# Mutating a nanobody against the thioesterase PaaI

The target was the acyl-coenzyme A thioesterase PaaI from an unclassified Lentisphaerota bacterium.

Target sequence (possibly one domain of the protein): MPVDYEAKKAFLNENDTFAKANGIRLEVLREGYAEAVLEANENSLNGLRTIQGGAIFTVADFAFAGGANSWGEKCIAMSAGIAFVRPGTGKVLRAVAKAVNKGRRSCLFDVEVFDEQTKLVAKVSFTGFFYEK

Starting nanobody, numbered sequentially along the chain: DVQLQASGGGSVQAGGSLRLSCVASQNISKYNALGWYRQVPGSQRERVALILGLSIEYAGSVEGRFTISRDNAKNSIYLQMNNLKPEDSAVYYCRAASLDDYWGQGTQVTVSS

Co-folded model of the target and the binder:
């Protein structure tokens, strides 16, 4: 039975209360692929009034979570590496997560985070672990 | 380093169509952010159409009339412009964005009433 991506997206958006509280939602979910959006609020900013590095990571992580759970198997992040290449300015960030590889027990994702001017803010590499088959 | 070569501009009457092309020197399949922008003299360059991942966005003034697409096999980005209006006259630039921004050299579109 094919995965119902709209239902899974709706489930993740409703039930990840940390993402929800921080203005983060999935907008696109497909096999091995997701897009998440952060709409910044006062709690998203660092002391220099740019989007906090943790918020940048979280929108990338949520996109990863969507993509990594797109195969009908439960997946959690095992490791992540982030490079912050530009400050997160403006009010909206978009993360694009793509599977690089899917193995039997693990997966590898690349995530790119863009600002409203489509400038790259961060690159993140994730490994995920499938803990239920 | 990617180099972008824009073409397909020209003069048309209002209501006409043009198809802009942007050929990349390298494989564009790895780029998540591709777009078309336009600029009239004395104004800032404005975004007309954007591919970001699987999402496509248009400026409100062109929605329903313009269509952006990509052809990874031809390393090309296209802008189909239908029902052109005089206010669409501008130099059109293609863009590929990653760590650095890459821009085409521009192609002039002139729409006469």

All structures and effects here were computed rather than measured, with each outcome reflecting how a predictive model judged the interface.

## Round 1: S98L

S98L, in the binder's CDR3, was strongly disfavored by the calculation. The serine had only grazed target R86 and L120, and with leucine the model could not place the nanobody reliably. The larger side chain may have lacked room. The starting design remained the parent.

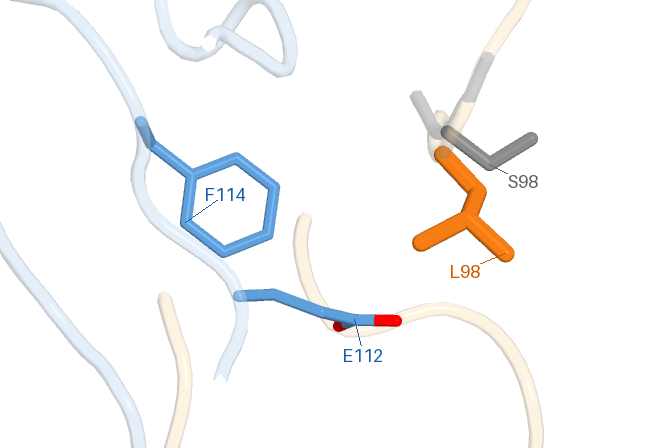
Binder mutation S98L near target E112 and F114, with the old side chain gray, the new one orange and target residues blue. These views use one predicted model apiece and draw its polar contacts as dashes; a bond that most other predictions lack is treated as absent in the text.

## Round 2: L50Y and S98G

With L50Y in CDR2 and S98G in CDR3, the modelled interface improved. The tyrosine rested against target T118, as the leucine had, and the glycine still only brushed target R86 and L120. A hydrogen bond to T118 passed from the binder's framework residue R47 to its CDR3 residue R95. Neither mutation could be credited alone, and both entered the new parent.

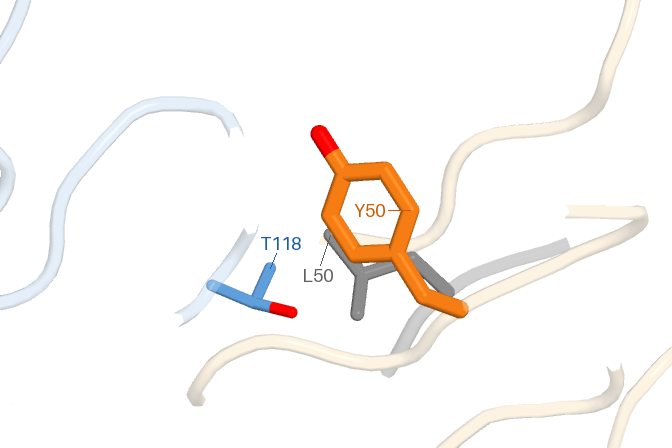
Binder mutation L50Y beside target T118.

## Round 3: S29I

The CDR1 mutation S29I was predicted to weaken binding. The serine had made glancing contact with target K98, whereas the isoleucine found no consistent partner and the nanobody sat in a different pose. So small a lost contact did not explain the shift. The parent was kept.

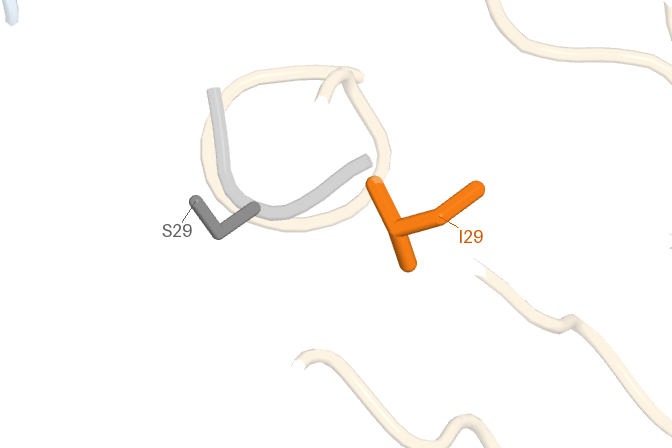
Binder mutation S29I, with the old binder laid onto the new pose and no target residue close enough to draw.

## Round 4: L99Y

L99Y, in CDR3, gave a design predicted to bind more tightly. The leucine had lain against target V85 and hydrogen-bonded through its backbone to target R86. Tyrosine preserved both interactions and also reached target K123, although that alone did not show the added contact caused the gain. Y99 was carried forward.

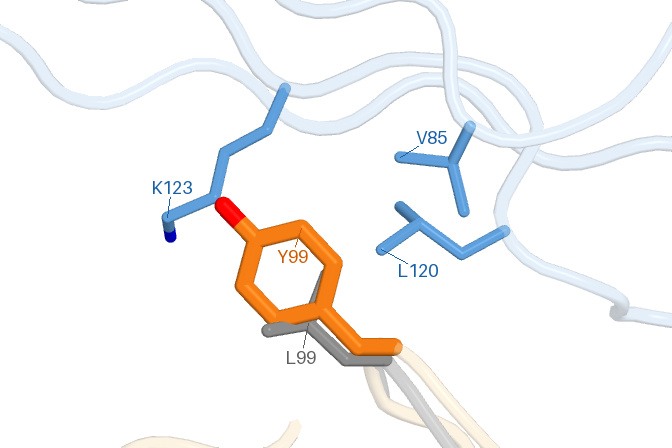
Binder mutation L99Y with target V85, L120 and K123.

## Round 5: E57I and G98S

The modelled interface deteriorated sharply with E57I in CDR2 and G98S in CDR3. Binder position 57 had no lasting target contact as either residue, and the restored serine at 98 only skimmed target L120. Elsewhere, binder L52 lost its packing on target T118, and binder Y99 its backbone hydrogen bond to target R86. The serine may have displaced its neighbor, but E57I could also have been responsible. Both were dropped.

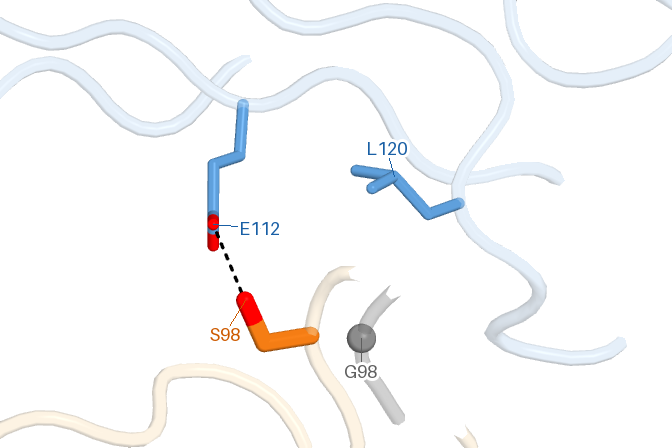
Binder mutation G98S with target E112 and L120.

## Round 6: Y99S

Y99S left predicted binding essentially unchanged. Serine gave up the packing on target V85 and K123 but retained the backbone hydrogen bond to target R86, so the ring's contacts appeared dispensable. Leucine had made that bond too, leaving tyrosine's earlier advantage unexplained by the contacts. The parent kept Y99.

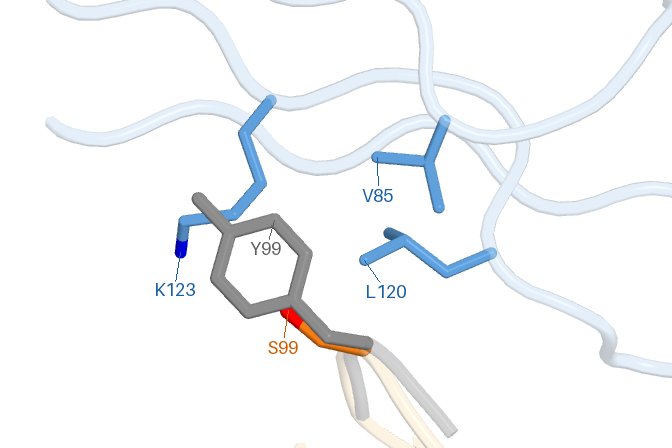
Binder mutation Y99S with target V85, L120 and K123.

## Round 7: G53Y and R95G

Combining G53Y in CDR2 with R95G in CDR3 was heavily disfavored by the calculation, and no dependable pose emerged. The glycine had sat just within reach of target Y33, E35 and V96, while the arginine had hydrogen-bonded to target T118, including its backbone, despite the like charge of target K119 nearby. Either the added bulk or the lost bonding could have done the damage. Neither mutation was retained.

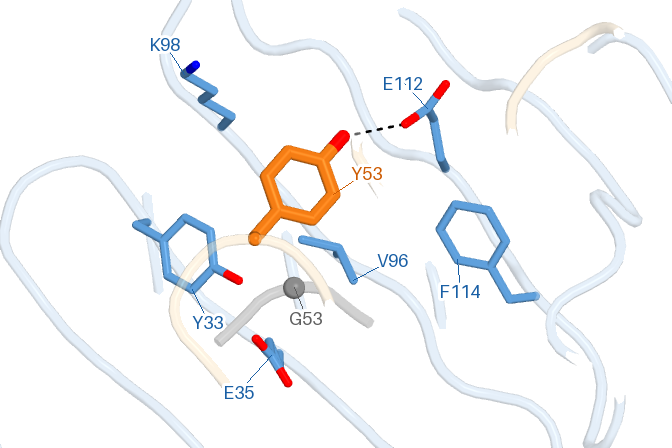
Binder mutation G53Y among target Y33, E35, V96, K98, E112 and F114.

## Round 8: G53A

The G53A variant was expected to be a much weaker binder. Its new methyl group packed on target V96, but binder N32 lost contact with that same valine, and binder L54 lost its backbone hydrogen bond to target Y33. Glycine probably let CDR2 lie close to the target's strands, or adopt a backbone shape that other residues resist. G53 stayed.

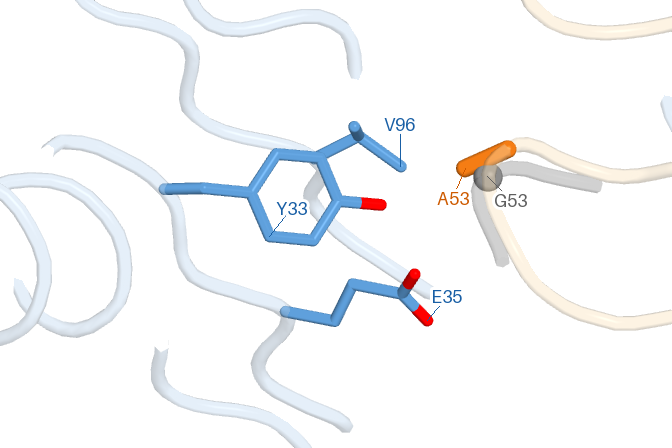
Binder mutation G53A with target Y33, E35 and V96.

## Round 9: G53L

G53L was predicted to bind far more weakly than the parent and was discarded. Where glycine had fitted lightly against target Y33, E35 and V96, leucine left the model without a trustworthy pose. Together with the alanine result, this suggested that the position had little tolerance for any side chain.

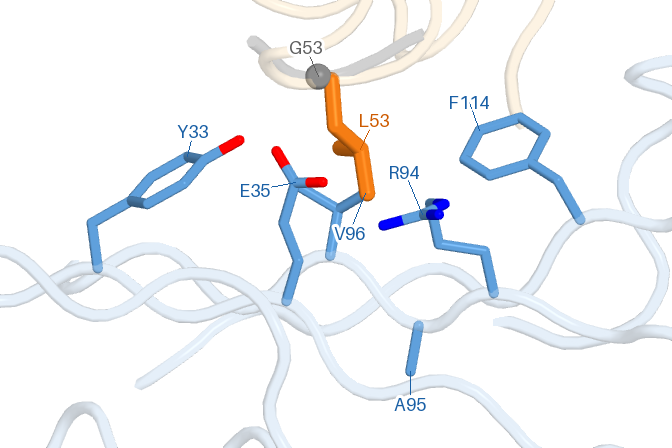
Binder mutation G53L, laid onto the parent's pose, with target Y33, E35, R94, A95, V96 and F114.

## Round 10: N32D and G98L

The calculation disfavored N32D in CDR1 paired with G98L in CDR3. The asparagine had packed on target V96 and F114 and hydrogen-bonded to target K98 and E112. Aspartate kept the F114 contact and formed a salt bridge with K98, but lost V96 and put a negative charge near E112. A neutral amide plausibly suited these oppositely charged partners better.

Binder L98 packed on target L120, binder Y99 traded target K123 for L120, and binder S55 gained a hydrogen bond to target E35. The two mutations' effects could not be separated, and the parent stood.

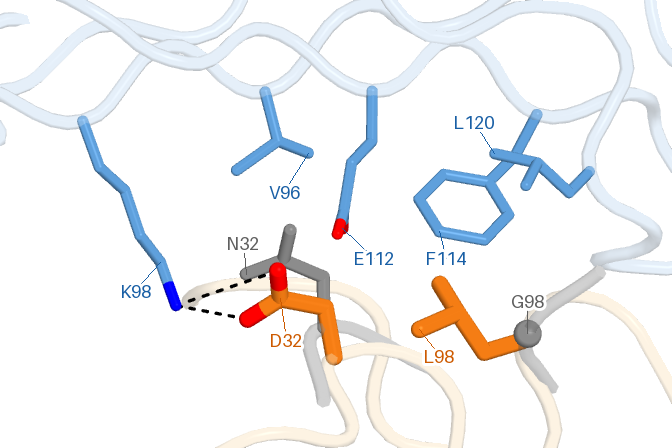
Binder mutations N32D and G98L with target V96, K98, E112, F114 and L120.

## Round 11: N32L and S55R

N32L in CDR1 and S55R in CDR2 together lowered predicted affinity. Leucine lay against target V96, E112 and F114 but could not make the asparagine's hydrogen bonds. The serine had scarcely met target E35 and R94; arginine formed a salt bridge with target E27 but pressed against the like-charged R94. Binder Y99 also gained contact with target L120. Lost hydrogen bonds, repulsion or both may have outweighed the additions, and the pair was set aside.

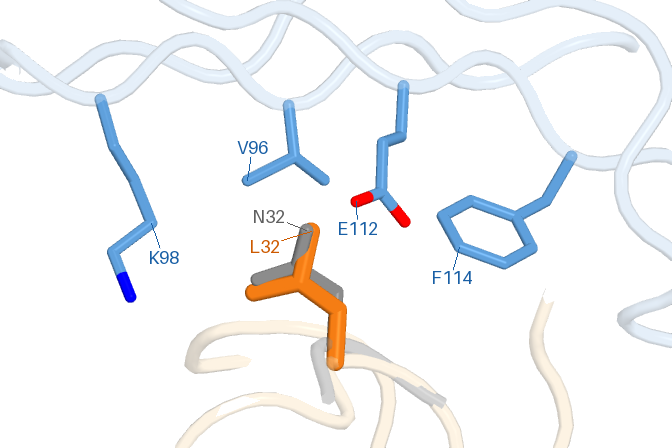
Binder mutation N32L with target V96, K98, E112 and F114.

## Round 12: N32E and A97L

N32E in CDR1 with A97L in CDR3 produced a design expected to be a far weaker binder, with no reliable pose. Glutamate replaced the amide that had linked target K98 and E112, and leucine replaced an alanine that had just reached target F114 and T118. Repulsion from E112 and crowding were both possible causes. The parent was unchanged.

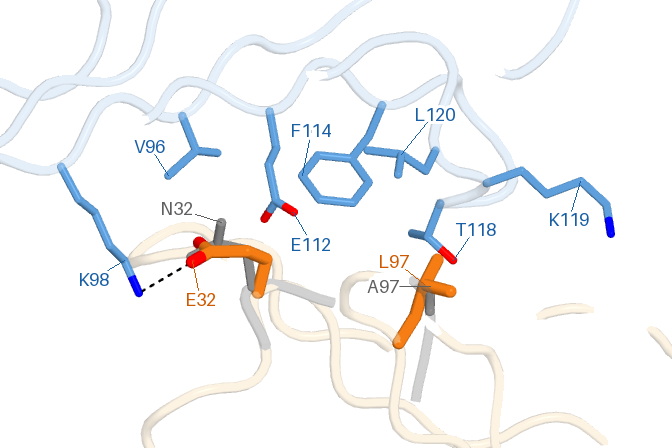
Binder mutations N32E and A97L with target V96, K98, E112, F114, T118, K119 and L120.

## Round 13: Y31F and S55T

Y31F in CDR1 and S55T in CDR2 were jointly favored by the calculation. Neither aromatic residue at binder position 31 made persistent target contact. Threonine, however, turned the serine's faint contacts into hydrogen bonds with target E35 and R94, and packed on R94. Binder L52 meanwhile exchanged target T118 for V96.

Threonine's added methyl may have held its hydroxyl in a useful orientation, though an indirect contribution from Y31F could not be excluded. Both mutations passed into the new parent.

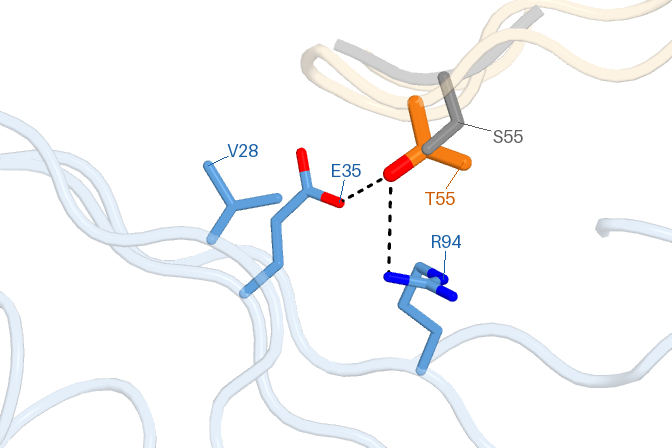
Binder mutation S55T with target V28, E35 and R94.

## Round 14: L54F

After L54F, in CDR2, the modelled interface deteriorated. The leucine had packed on target Y33, with backbone hydrogen bonds to Y33 and target E35. Phenylalanine extended the packing to target V28 but lost the bond to Y33. Binder L52 also lost target V96, and binder T55 its hydrogen bond to target R94. The ring apparently nudged the loop out of position, and L54 was retained.

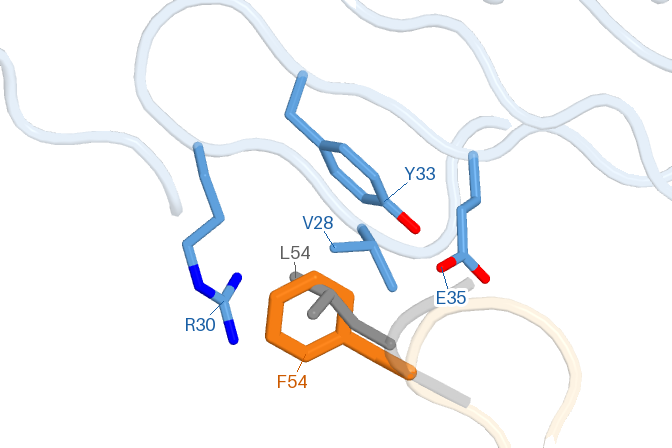
Binder mutation L54F with target V28, R30, Y33 and E35.

## Round 15: A33Q and G98I

Predicted binding fell steeply with A33Q in CDR1 and G98I in CDR3, and the model settled on no convincing pose. The alanine had rested on target F114, and the glycine had lain at the edge of target R86 and L120. Both replacements were larger, so either might have crowded the interface. Neither was adopted.

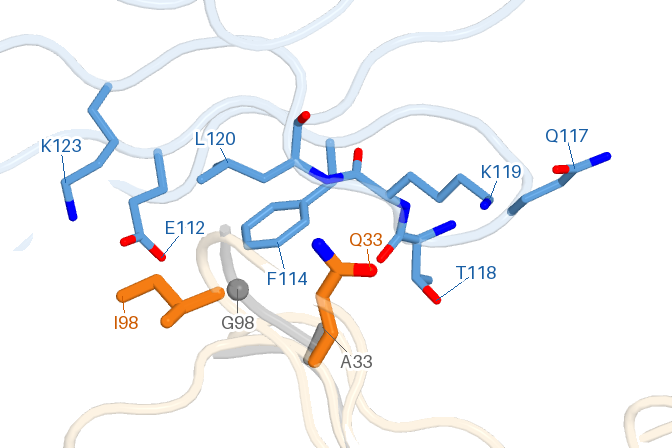
Binder mutations G98I and A33Q, laid onto the parent's pose, with target E112, F114, Q117, T118, K119, L120 and K123.

## Round 16: N32P and G98S

The variant carrying N32P in CDR1 and G98S in CDR3 was predicted to bind much more weakly, and its placement was uncertain. Proline could not reproduce the asparagine's hydrogen bonds to target K98 and E112 and may have distorted CDR1. The serine removed glycine's flexibility beside target R86 and L120. Their separate effects were unknown, and both were dropped.

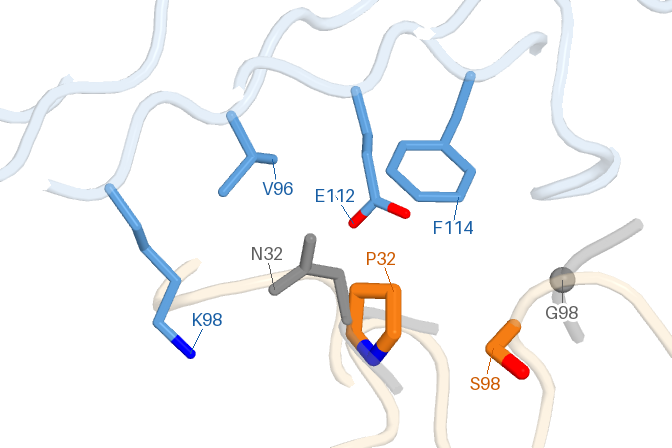
Binder mutations N32P and G98S with target V96, K98, E112 and F114.

## The final design

The best design was the parent established in round 13, carrying Y31F, L50Y, S55T, S98G and L99Y. It was expected to be a much stronger binder than the starting nanobody, and its interface was modelled with confidence.

Final sequence: DVQLQASGGGSVQAGGSLRLSCVASQNISKFNALGWYRQVPGSQRERVAYILGLTIEYAGSVEGRFTISRDNAKNSIYLQMNNLKPEDSAVYYCRAAGYDDYWGQGTQVTVSS

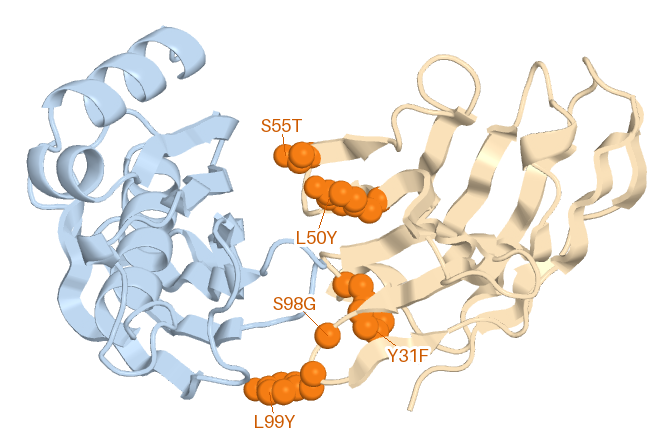
The final complex, with the target pale blue, the binder pale orange and side chains that differ from the start as orange spheres.

## What the predictions favored against this target

On the target's strands, the predictions favored a close fit from CDR1 and CDR2. Binder N32 offered a neutral amide to target K98 and E112 and, with binder A33 and L52, covered the hydrophobic patch of target V96 and F114. Every replacement of N32 fared worse, though each had a companion mutation. Binder position 53 favored glycine, position 54 favored leucine over phenylalanine beside target Y33, and threonine at 55 supplied a small polar partner for target E35 and R94.

On the target's loops, the favored design relied largely on polar contacts. Binder R47 hydrogen-bonded to the backbone of target E116, binder R95 to target Q117 and T118, and binder D101 formed a salt bridge with target K119, though none was tested alone. Binder Y50 packed on T118. Binder position 99 bonded to target R86 through its backbone and accepted tyrosine or serine about equally, while glycine at 98 outperformed every variant that replaced it.

The predictions argued most clearly against a side chain at binder position 53 and bulk at 98, and also against isoleucine at 29. Less certainly, they disfavored negative charge facing target E112, positive charge against target R94, and larger residues at binder positions 33 and 97. Extra packing was not favored when it came at the expense of existing backbone hydrogen bonds.